The target is a helix-turn-helix domain protein from Clostridium.

Target sequence: MKVKIARIKKGLTQTEMRKKLKEEYSVGMSPNKIVAIEKGDYTRLRYCEMIAISKALETPVQELFF

Starting nanobody, numbered sequentially along the chain: QVQLVESGGGSVQAGGSLRLSCAASGNTYSLNIMGWFRQGPGKEREGVASITISDGKAYYTDSVKGRFTISQDNAKNTIYLQMNSLKPEDTAMYFCAGPARRPYYRYRNFDPFYWGRGTQVTVSS

This is the structural model for those sequences.
Amino acid sequence: MKVKIARIKKGLTQTEMRKKLKEEYSVGMSPNKIVAIEKGDYTRLRYCEMIAISKALETPVQELFF
Amino acid sequence: QVQLVESGGGSVQAGGSLRLSCAASGNTYSLNIMGWFRQGPGKEREGVASITISDGKAYYTDSVKGRFTISQDNAKNTIYLQMNSLKPEDTAMYFCAGPARRPYYRYRNFDPFYWGRGTQVTVSS
């Protein structure tokens, strides 16, 4: 999954990504939601979360989610 | 609410072409990015191509680069997927999709990811 690959390329664990999202972008995200997003389940994905993930992973939204 | 309706699917022989359309209706100003996903038999849904509505910037997954082209007609609230040099592995249900964006930042609570019902593309060898 492209989100997972991008996270790994940045050298981040899921826990570190969640911390970065909360501290730098004021986006709280549960461990289960990160797992779901990395499996391509976007049913609970908010627009602000999508943007924050894109910024945290320095990867365009289109490359991550499409 | 936004409704997405795909059309243009069908059966073609390998090497052939098809053009898919996705018409958006309803509160369409909330769509910033639209694109195509596909799901083949026994496979997970995957992204294929997307376009940013405001500037037309397109992105493609590696397996379709050079063969597929995404485009838009904003006057008709429609995006297209031109699929050339089709291969049997392109056989899938193709879905139009996109995240909605509300225009007012104070109301960024829940912005669903909208999906169409899909159109079948079958490529025979």
């Amino acid at each position: 999954m492209k989100v997972k690959i991008a996270r790994i390329k940045k050298g981040l664990t899921q826990t570190e990504m969640r911390k970065k999202l909360k501290e730098e972008y004021s986006v709280g995200m549960s461990p289960n939601k990160i797992v779901a997003i990395e499996k391509g389940d976007y049913t609970r994905l908010r627009y602000c979360e999508m943007i924050a993930i894109s910024k945290a992973l320095e990867t365009p939204v289109q490359e991550l989610f499409f | 609410q936004v409704q997405l309706v795909e059309s243009g699917g069908g059966s073609v022989q390998a090497g052939g072409s098809l053009r898919l359309s996705c018409a958006a209706s309803g509160n369409t100003y909330s769509l910033n990015i639209m694109g195509w996903f596909r799901q083949g038999p026994g496979k997970e849904r995957e992204g294929v191509a997307s376009i940013t509505i405001s500037d037309g910037k397109a992105y493609y997954t590696d397996s379709v680069k050079g063969r597929f082209t995404i485009s838009q007609d904003n006057a008709k609230n429609t995006i297209y997927l031109q699929m050339n040099s089709l291969k049997p592995e392109d056989t899938a249900m193709y879905f139009c999709a996109g995240p909605a964006r509300r225009p007012y930042y104070r109301y960024r609570n829940f912005d669903p990811f909208y999906w169409g019902r899909g159109t079948q593309v079958t490529v025979s060898s």

All structures and binding outcomes described here were predicted by computer, not measured.

## Mutant 1: Y59S

As a result of Y59S in CDR2, predicted affinity decreased. Neither this mutant nor the starting nanobody could be placed reliably on the target, so contacts cannot explain the drop. The starting design remained the template, meaning the best design so far and the base for new mutations.

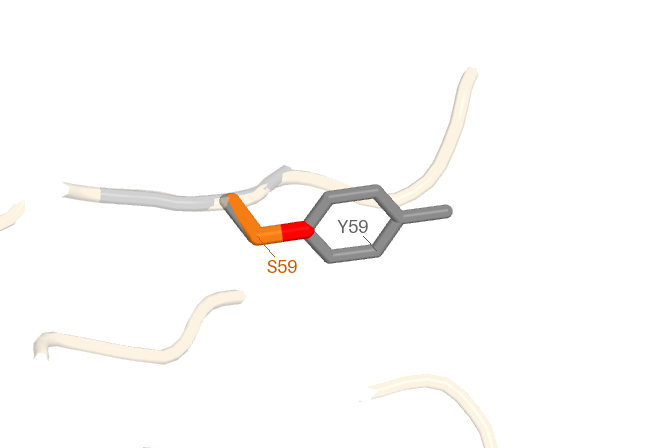
Y59S, with the old binder laid onto the new pose and no target residue near enough to draw; close-ups show old side chains in gray, new ones in orange and target residues in blue. Throughout, dashed lines are the polar contacts of just the one model drawn; the text counts only contacts that most of the models share.

## Mutant 2: T52V+K57S

The binder carrying T52V+K57S was predicted to underperform the template. These mutations removed a hydroxyl and a positive charge from CDR2, but the binding pose was still uncertain and offered no explanation. Neither was kept.

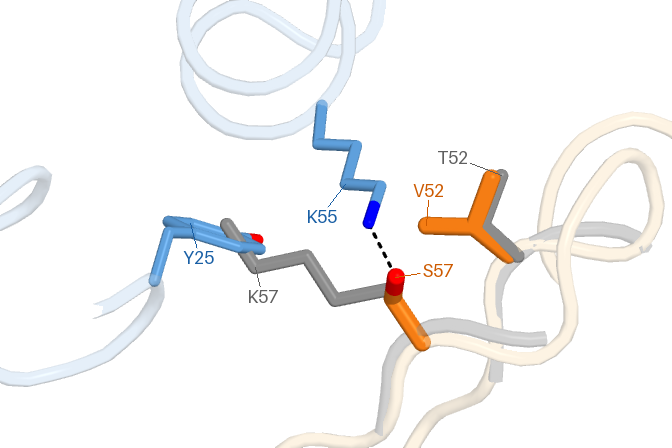
T52V+K57S near target Y25 and K55, with the old binder laid onto the new pose.

## Mutant 3: P99L+R102P

With P99L+R102P installed in CDR3, the nanobody was predicted to be a far better binder, and it became the template. A well-defined pose emerged, with binder L99 against target M50 and F66, and binder P102 against target Y47.

Leucine suits a greasy patch of methionine and phenylalanine, and proline rings often stack well on tyrosine. Moving a proline along the loop may also have reshaped it. The mutations arrived together, so neither can take sole credit.

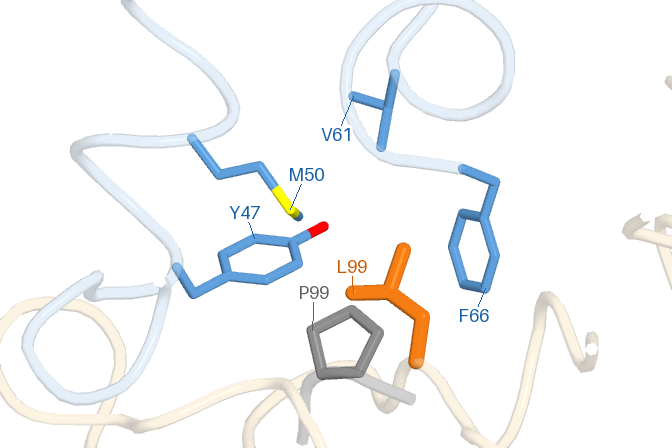
P99L beside target Y47, M50, V61 and F66.

## Mutant 4: I33W+P112I

I33W+P112I caused a steep fall in predicted affinity. In the template, I33 of CDR1 rested on target Q62 and F66, while P112 of CDR3 met target R46, Y47 and M50. The mutant had no dependable pose. Extra bulk at either site may have spoiled the fit, and the pair was dropped.

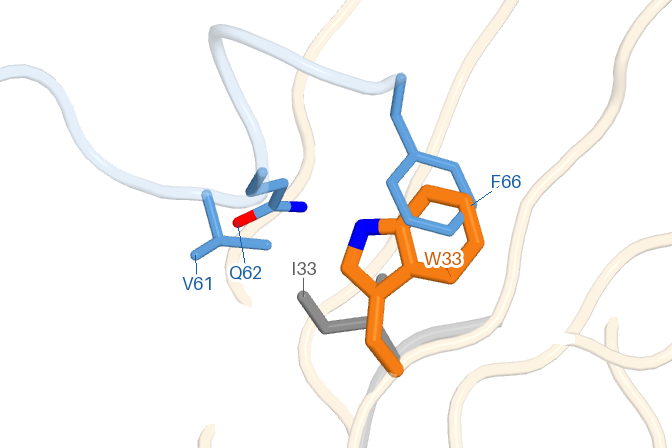
I33W near target V61, Q62 and F66, with the mutant laid onto the template's pose.

## Mutant 5: I33V+P102R

The version bearing I33V+P102R fell short of the template in modelled binding. Binder V33 still reached target Q62 and F66, while the restored R102 traded proline's packing on target Y47 for a hydrogen bond involving the backbone.

Binder Y107 also came away from target Y47 and C48. Reduced packing around that tyrosine plausibly outweighed new contacts from binder A97 and N109.

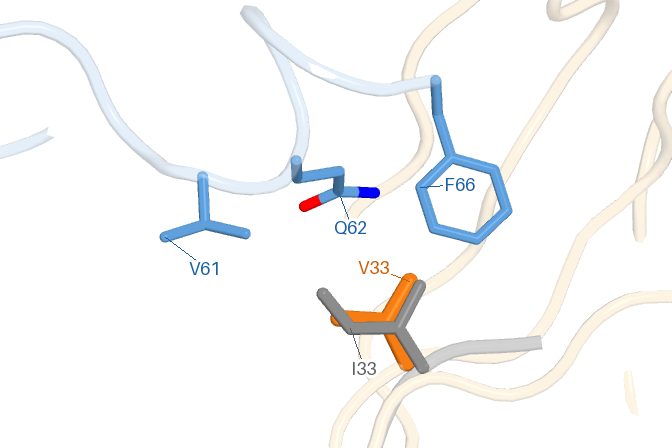
I33V alongside target V61, Q62 and F66.

## Mutant 6: I33L+P102M

With I33L+P102M in place, the nanobody was expected to bind much less well. Binder L33 kept isoleucine's partners, but M102 only grazed target Y47, and binder Y107 again lost target Y47 and C48. That repeated loss suggests P102 helped hold CDR3 in shape, although position 33 changed both times too.

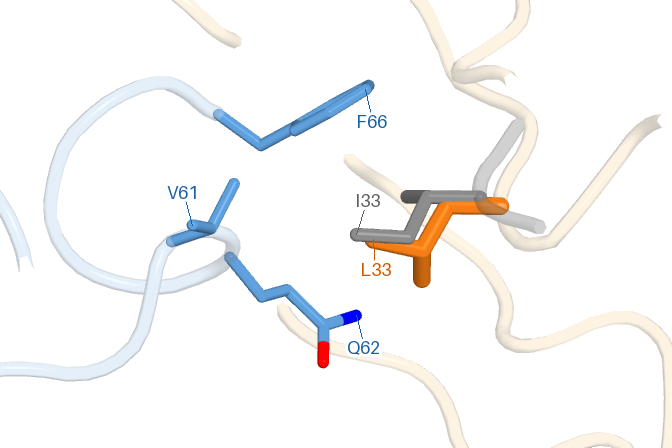
I33L next to target V61, Q62 and F66.

## Mutant 7: D111T+F113P

Following D111T+F113P in CDR3, computed affinity dropped sharply. Binder D111 had brushed target T43 and L45, and T111 found no lasting partner. Binder F113 had spanned target Y42 and F66, whereas the smaller P113 reached only F66.

The pose shifted as well, taking binder I33 off target Q62 and F66 and framework residue F37 off target Y42. The missing aromatic ring may have been an anchor.

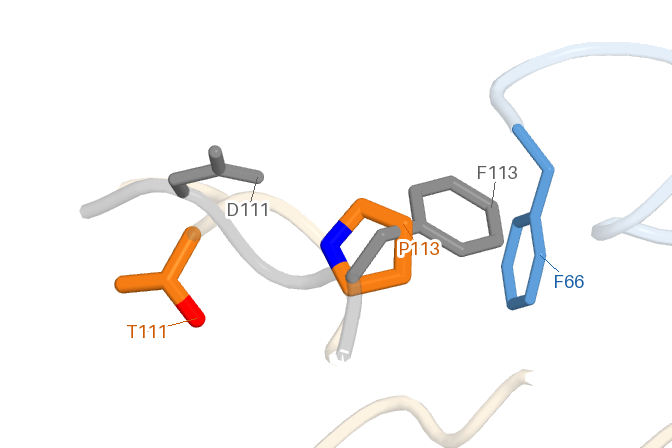
D111T+F113P near target F66, with the old binder laid onto the new pose.

## Mutant 8: Y59P

The binder carrying Y59P outperformed the template in predicted binding and replaced it. Binder Y59 had lain against target Q62 and E63. Proline kept only Q62, and binder S50 lost a backbone hydrogen bond with that same residue.

The gain appeared in CDR3, where F113 added contacts with target L45 and F65. A compact, rigid residue in CDR2 may have let the nanobody settle more closely onto this hydrophobic surface. Serine had not helped here, but it was tried before there was a defined pose.

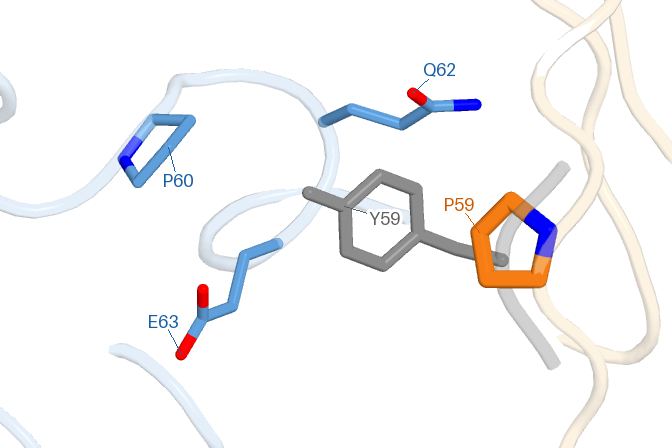
Y59P beside target P60, Q62 and E63.

## Mutant 9: P102I+F113M

With P102I+F113M installed, the design was predicted to be a far poorer binder. It gave up both the proline on target Y47 and the phenyl ring nestled among target Y42, L45, F65 and F66, and no reliable pose remained. Both replacements were hydrophobic, which suggests that shape mattered at one or both sites.

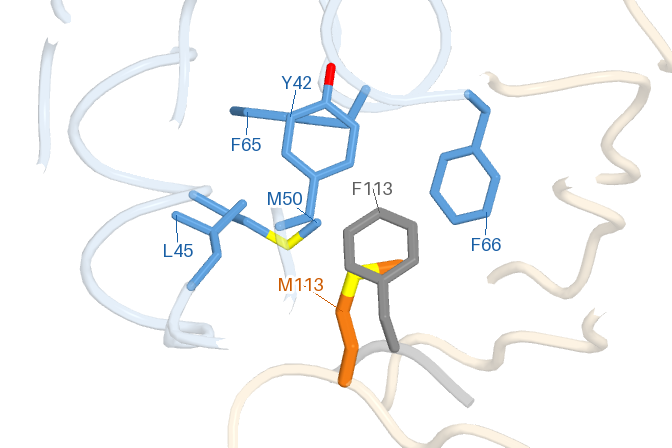
F113M among target Y42, L45, M50, F65 and F66.

## Mutant 10: P112Y

As a result of P112Y, modelled affinity decreased greatly. The tyrosine kept proline's contacts with target R46, Y47 and M50, added L45, and hydrogen-bonded to the target backbone at L45, R46 and Y47.

Elsewhere, however, binder F110 lost its packing and backbone pairing with target Y47, and framework residue R45 lost its hydrogen bond to target G40. Making room for the ring apparently cost more than its new contacts repaid.

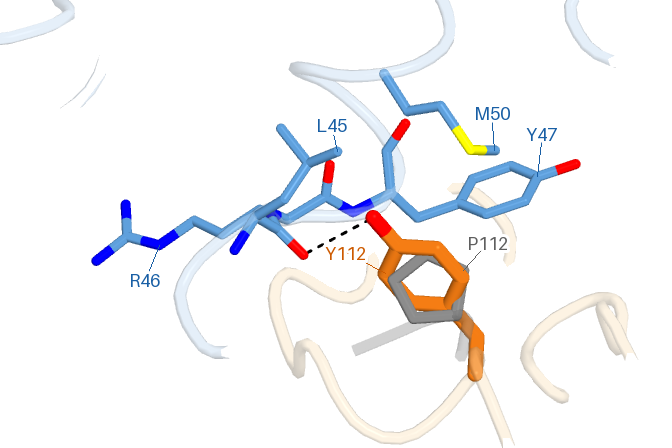
P112Y with target L45, R46, Y47 and M50.

## Mutant 11: P112E+F113Y

The nanobody with P112E+F113Y trailed far behind the template in predicted binding and could no longer be placed with confidence. Glutamate put a charge where proline had fitted against target R46, Y47 and M50, perhaps an awkward site to bury one. This mutant alone could not separate that effect from the added hydroxyl at binder position 113.

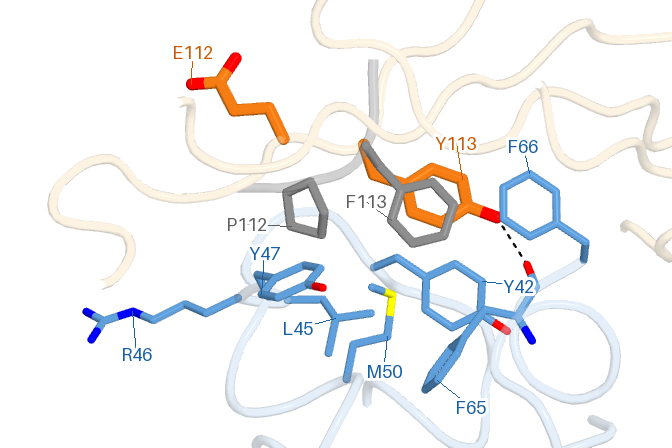
P112E+F113Y with target Y42, L45, R46, Y47, M50, F65 and F66.

## Mutant 12: D111V+F113Y

With D111V+F113Y in place, the nanobody was predicted to be a better binder and became the template. Where D111 had hardly engaged, V111 paired its backbone with target L45 and packed against L45, R46, Y47 and M50. Binder Y113 kept target Y42 and F66 and hydrogen-bonded to the backbone of F65.

The loop's contacts rearranged around them. Binder F110 left target Y47, binder Y107 formed backbone pairs with target Y47 and C48, and binder R108 gained a backbone hydrogen bond with target R46. Valine probably suits this largely nonpolar site better than aspartate, though the credit belongs to the pair. The result also points toward P112E as the trouble in the previous mutant.

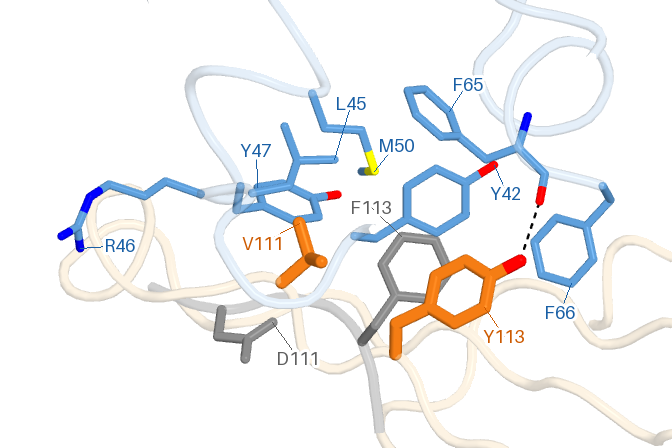
D111V+F113Y among target Y42, L45, R46, Y47, M50, F65 and F66.

## Mutant 13: P112K

P112K lowered predicted affinity. By now binder P112 only skimmed target Y47, and lysine made no consistent contact. Binder A97 and R101 actually gained contacts, so the interface does not readily explain the decline. Proline may have served mainly to shape the backbone between V111 and Y113.

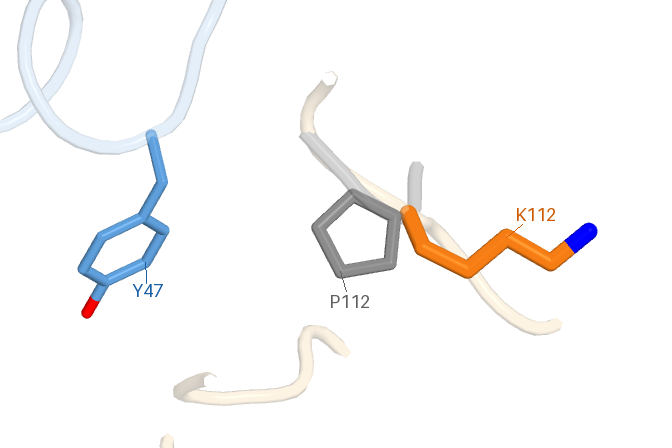
P112K near target Y47.

## Mutant 14: Y113W

The binder carrying Y113W was predicted to underperform the template by a wide margin. Tryptophan lay against target Y42, F65 and F66 but lacked tyrosine's hydrogen bond to the F65 backbone. Binder Y107 also lost its packing and backbone bond with target Y47, while gaining packing on C48. The larger ring may have pushed the loop out of position.

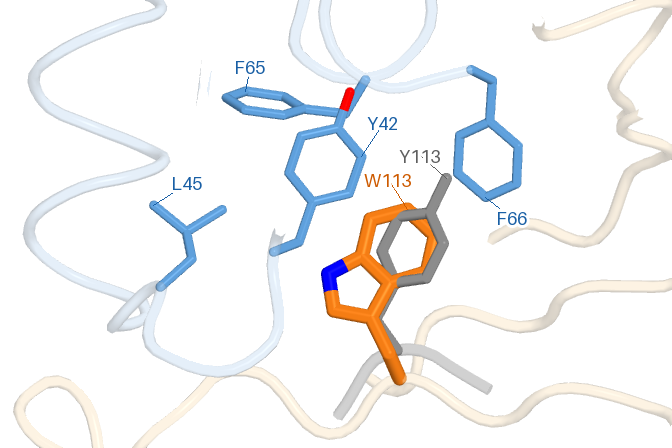
Y113W beside target Y42, L45, F65 and F66.

## Mutant 15: Y107N+F110I

With Y107N+F110I installed in CDR3, the design was expected to be a weaker binder. N107 preserved the backbone bonds to target Y47 and C48 but lost the ring's packing on Y47. Binder I110 touched target T43 and R44, whereas F110 had covered R44 and R46. Losing either aromatic ring could account for the decline.

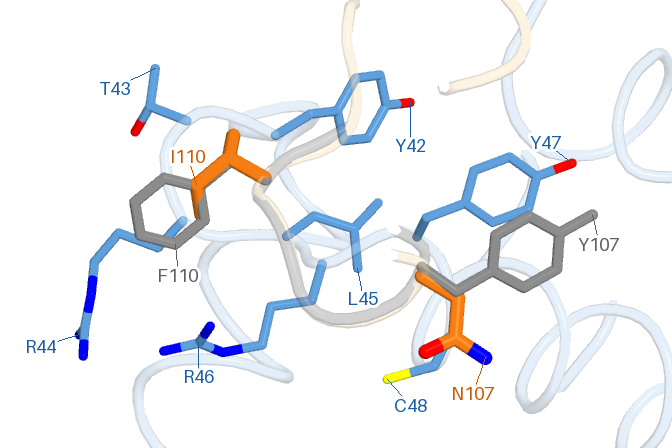
Y107N+F110I along the target stretch from Y42 to C48.

## Mutant 16: F110P

As a result of F110P, computed affinity fell steeply. Phenylalanine had rested on target R44 and R46, while proline made only glancing contact with target L45, R46 and Y47. An aromatic ring can lie flat against arginine side chains, and proline probably lacked the reach to replace it.

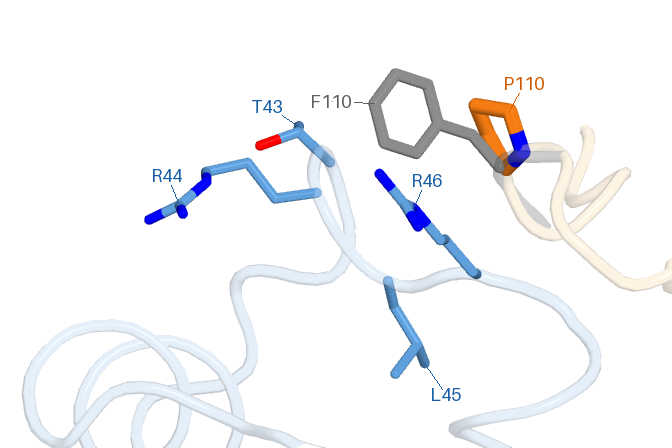
F110P next to target T43, R44, L45 and R46.

## Mutant 17: I33W+F110L

The version bearing I33W+F110L did much worse than the template in modelled binding. Binder W33 added target V61 to its partners, but L110 held only target R44.

Binder L99 also lost target M50, binder Y113 lost target F66, and the backbone bond between binder Y107 and target Y47 disappeared. Both mutants containing W33 fared badly, which hints at crowding, though it was never tried alone.

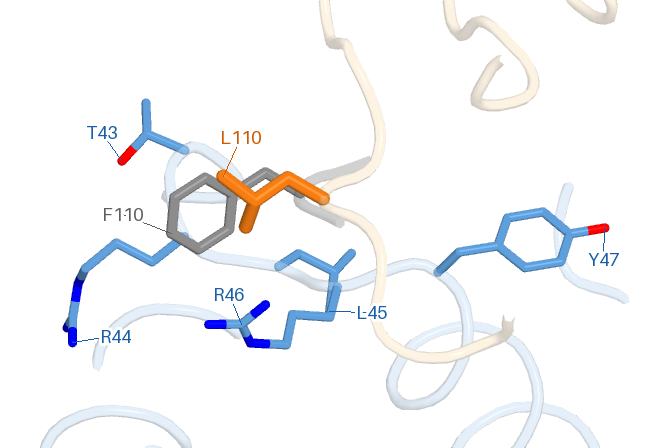
F110L with target T43, R44, L45, R46 and Y47.

## Mutant 18: Y107L

With Y107L in place, the nanobody was predicted to be a much weaker binder. Leucine still touched target Y47 and kept the backbone bond to C48, but the one to Y47 was gone. The earlier N107 mutant had kept both bonds and suffered less, suggesting that hydrophobic contact could not substitute for backbone pairing.

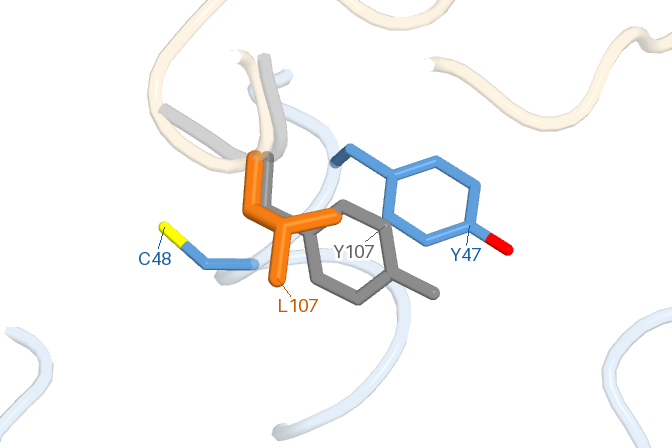
Y107L beside target Y47 and C48.

## What this target wants

The best design was mutant 12, which carried Y59P+P99L+R102P+D111V+F113Y relative to the start. It had a confidently modelled interface and far better predicted binding than the starting nanobody.

Final sequence: QVQLVESGGGSVQAGGSLRLSCAASGNTYSLNIMGWFRQGPGKEREGVASITISDGKAPYTDSVKGRFTISQDNAKNTIYLQMNSLKPEDTAMYFCAGLARPPYYRYRNFVPYYWGRGTQVTVSS

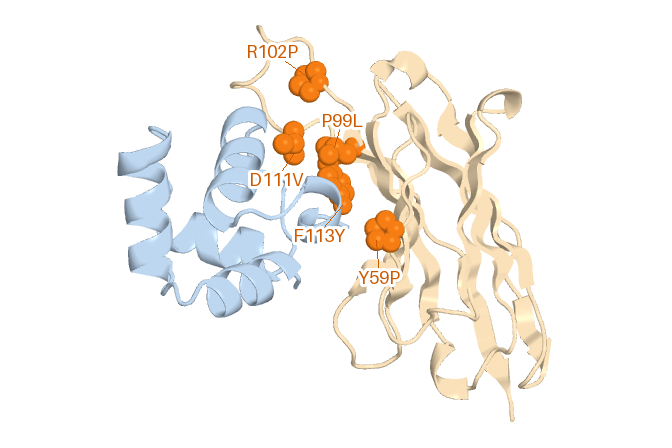
The final complex, with the target in pale blue, the binder in pale orange and the side chains that differ from the start as orange spheres.

The predictions favor a CDR3 that pairs its backbone with the target stretch from L45 to C48, here through binder Y107, N109 and V111, while covering the neighboring hydrophobic surface. They favor aliphatic side chains at binder positions 99 and 111, with leucine on target M50 and F66 and valine on target L45 and M50. Aromatic rings are preferred at three binder sites: Y107 against target Y47, F110 across target R44 and R46, and Y113 on target Y42 and F66, where it also bonds to the F65 backbone.

Prolines are favored at binder positions 59, 102 and 112, probably for loop shape as well as contact. Outside CDR3, binder I33, F37 and S50 help cover target F66, while binder S50, T52 and K57 hydrogen-bond with target Q62.

The predictions argue against tryptophan at binder position 113 and possibly 33, against replacing P102 or P112, and against removing the rings at 107, 110 or 113. Extra local contacts did not pay when they came at the cost of backbone pairing with target Y47.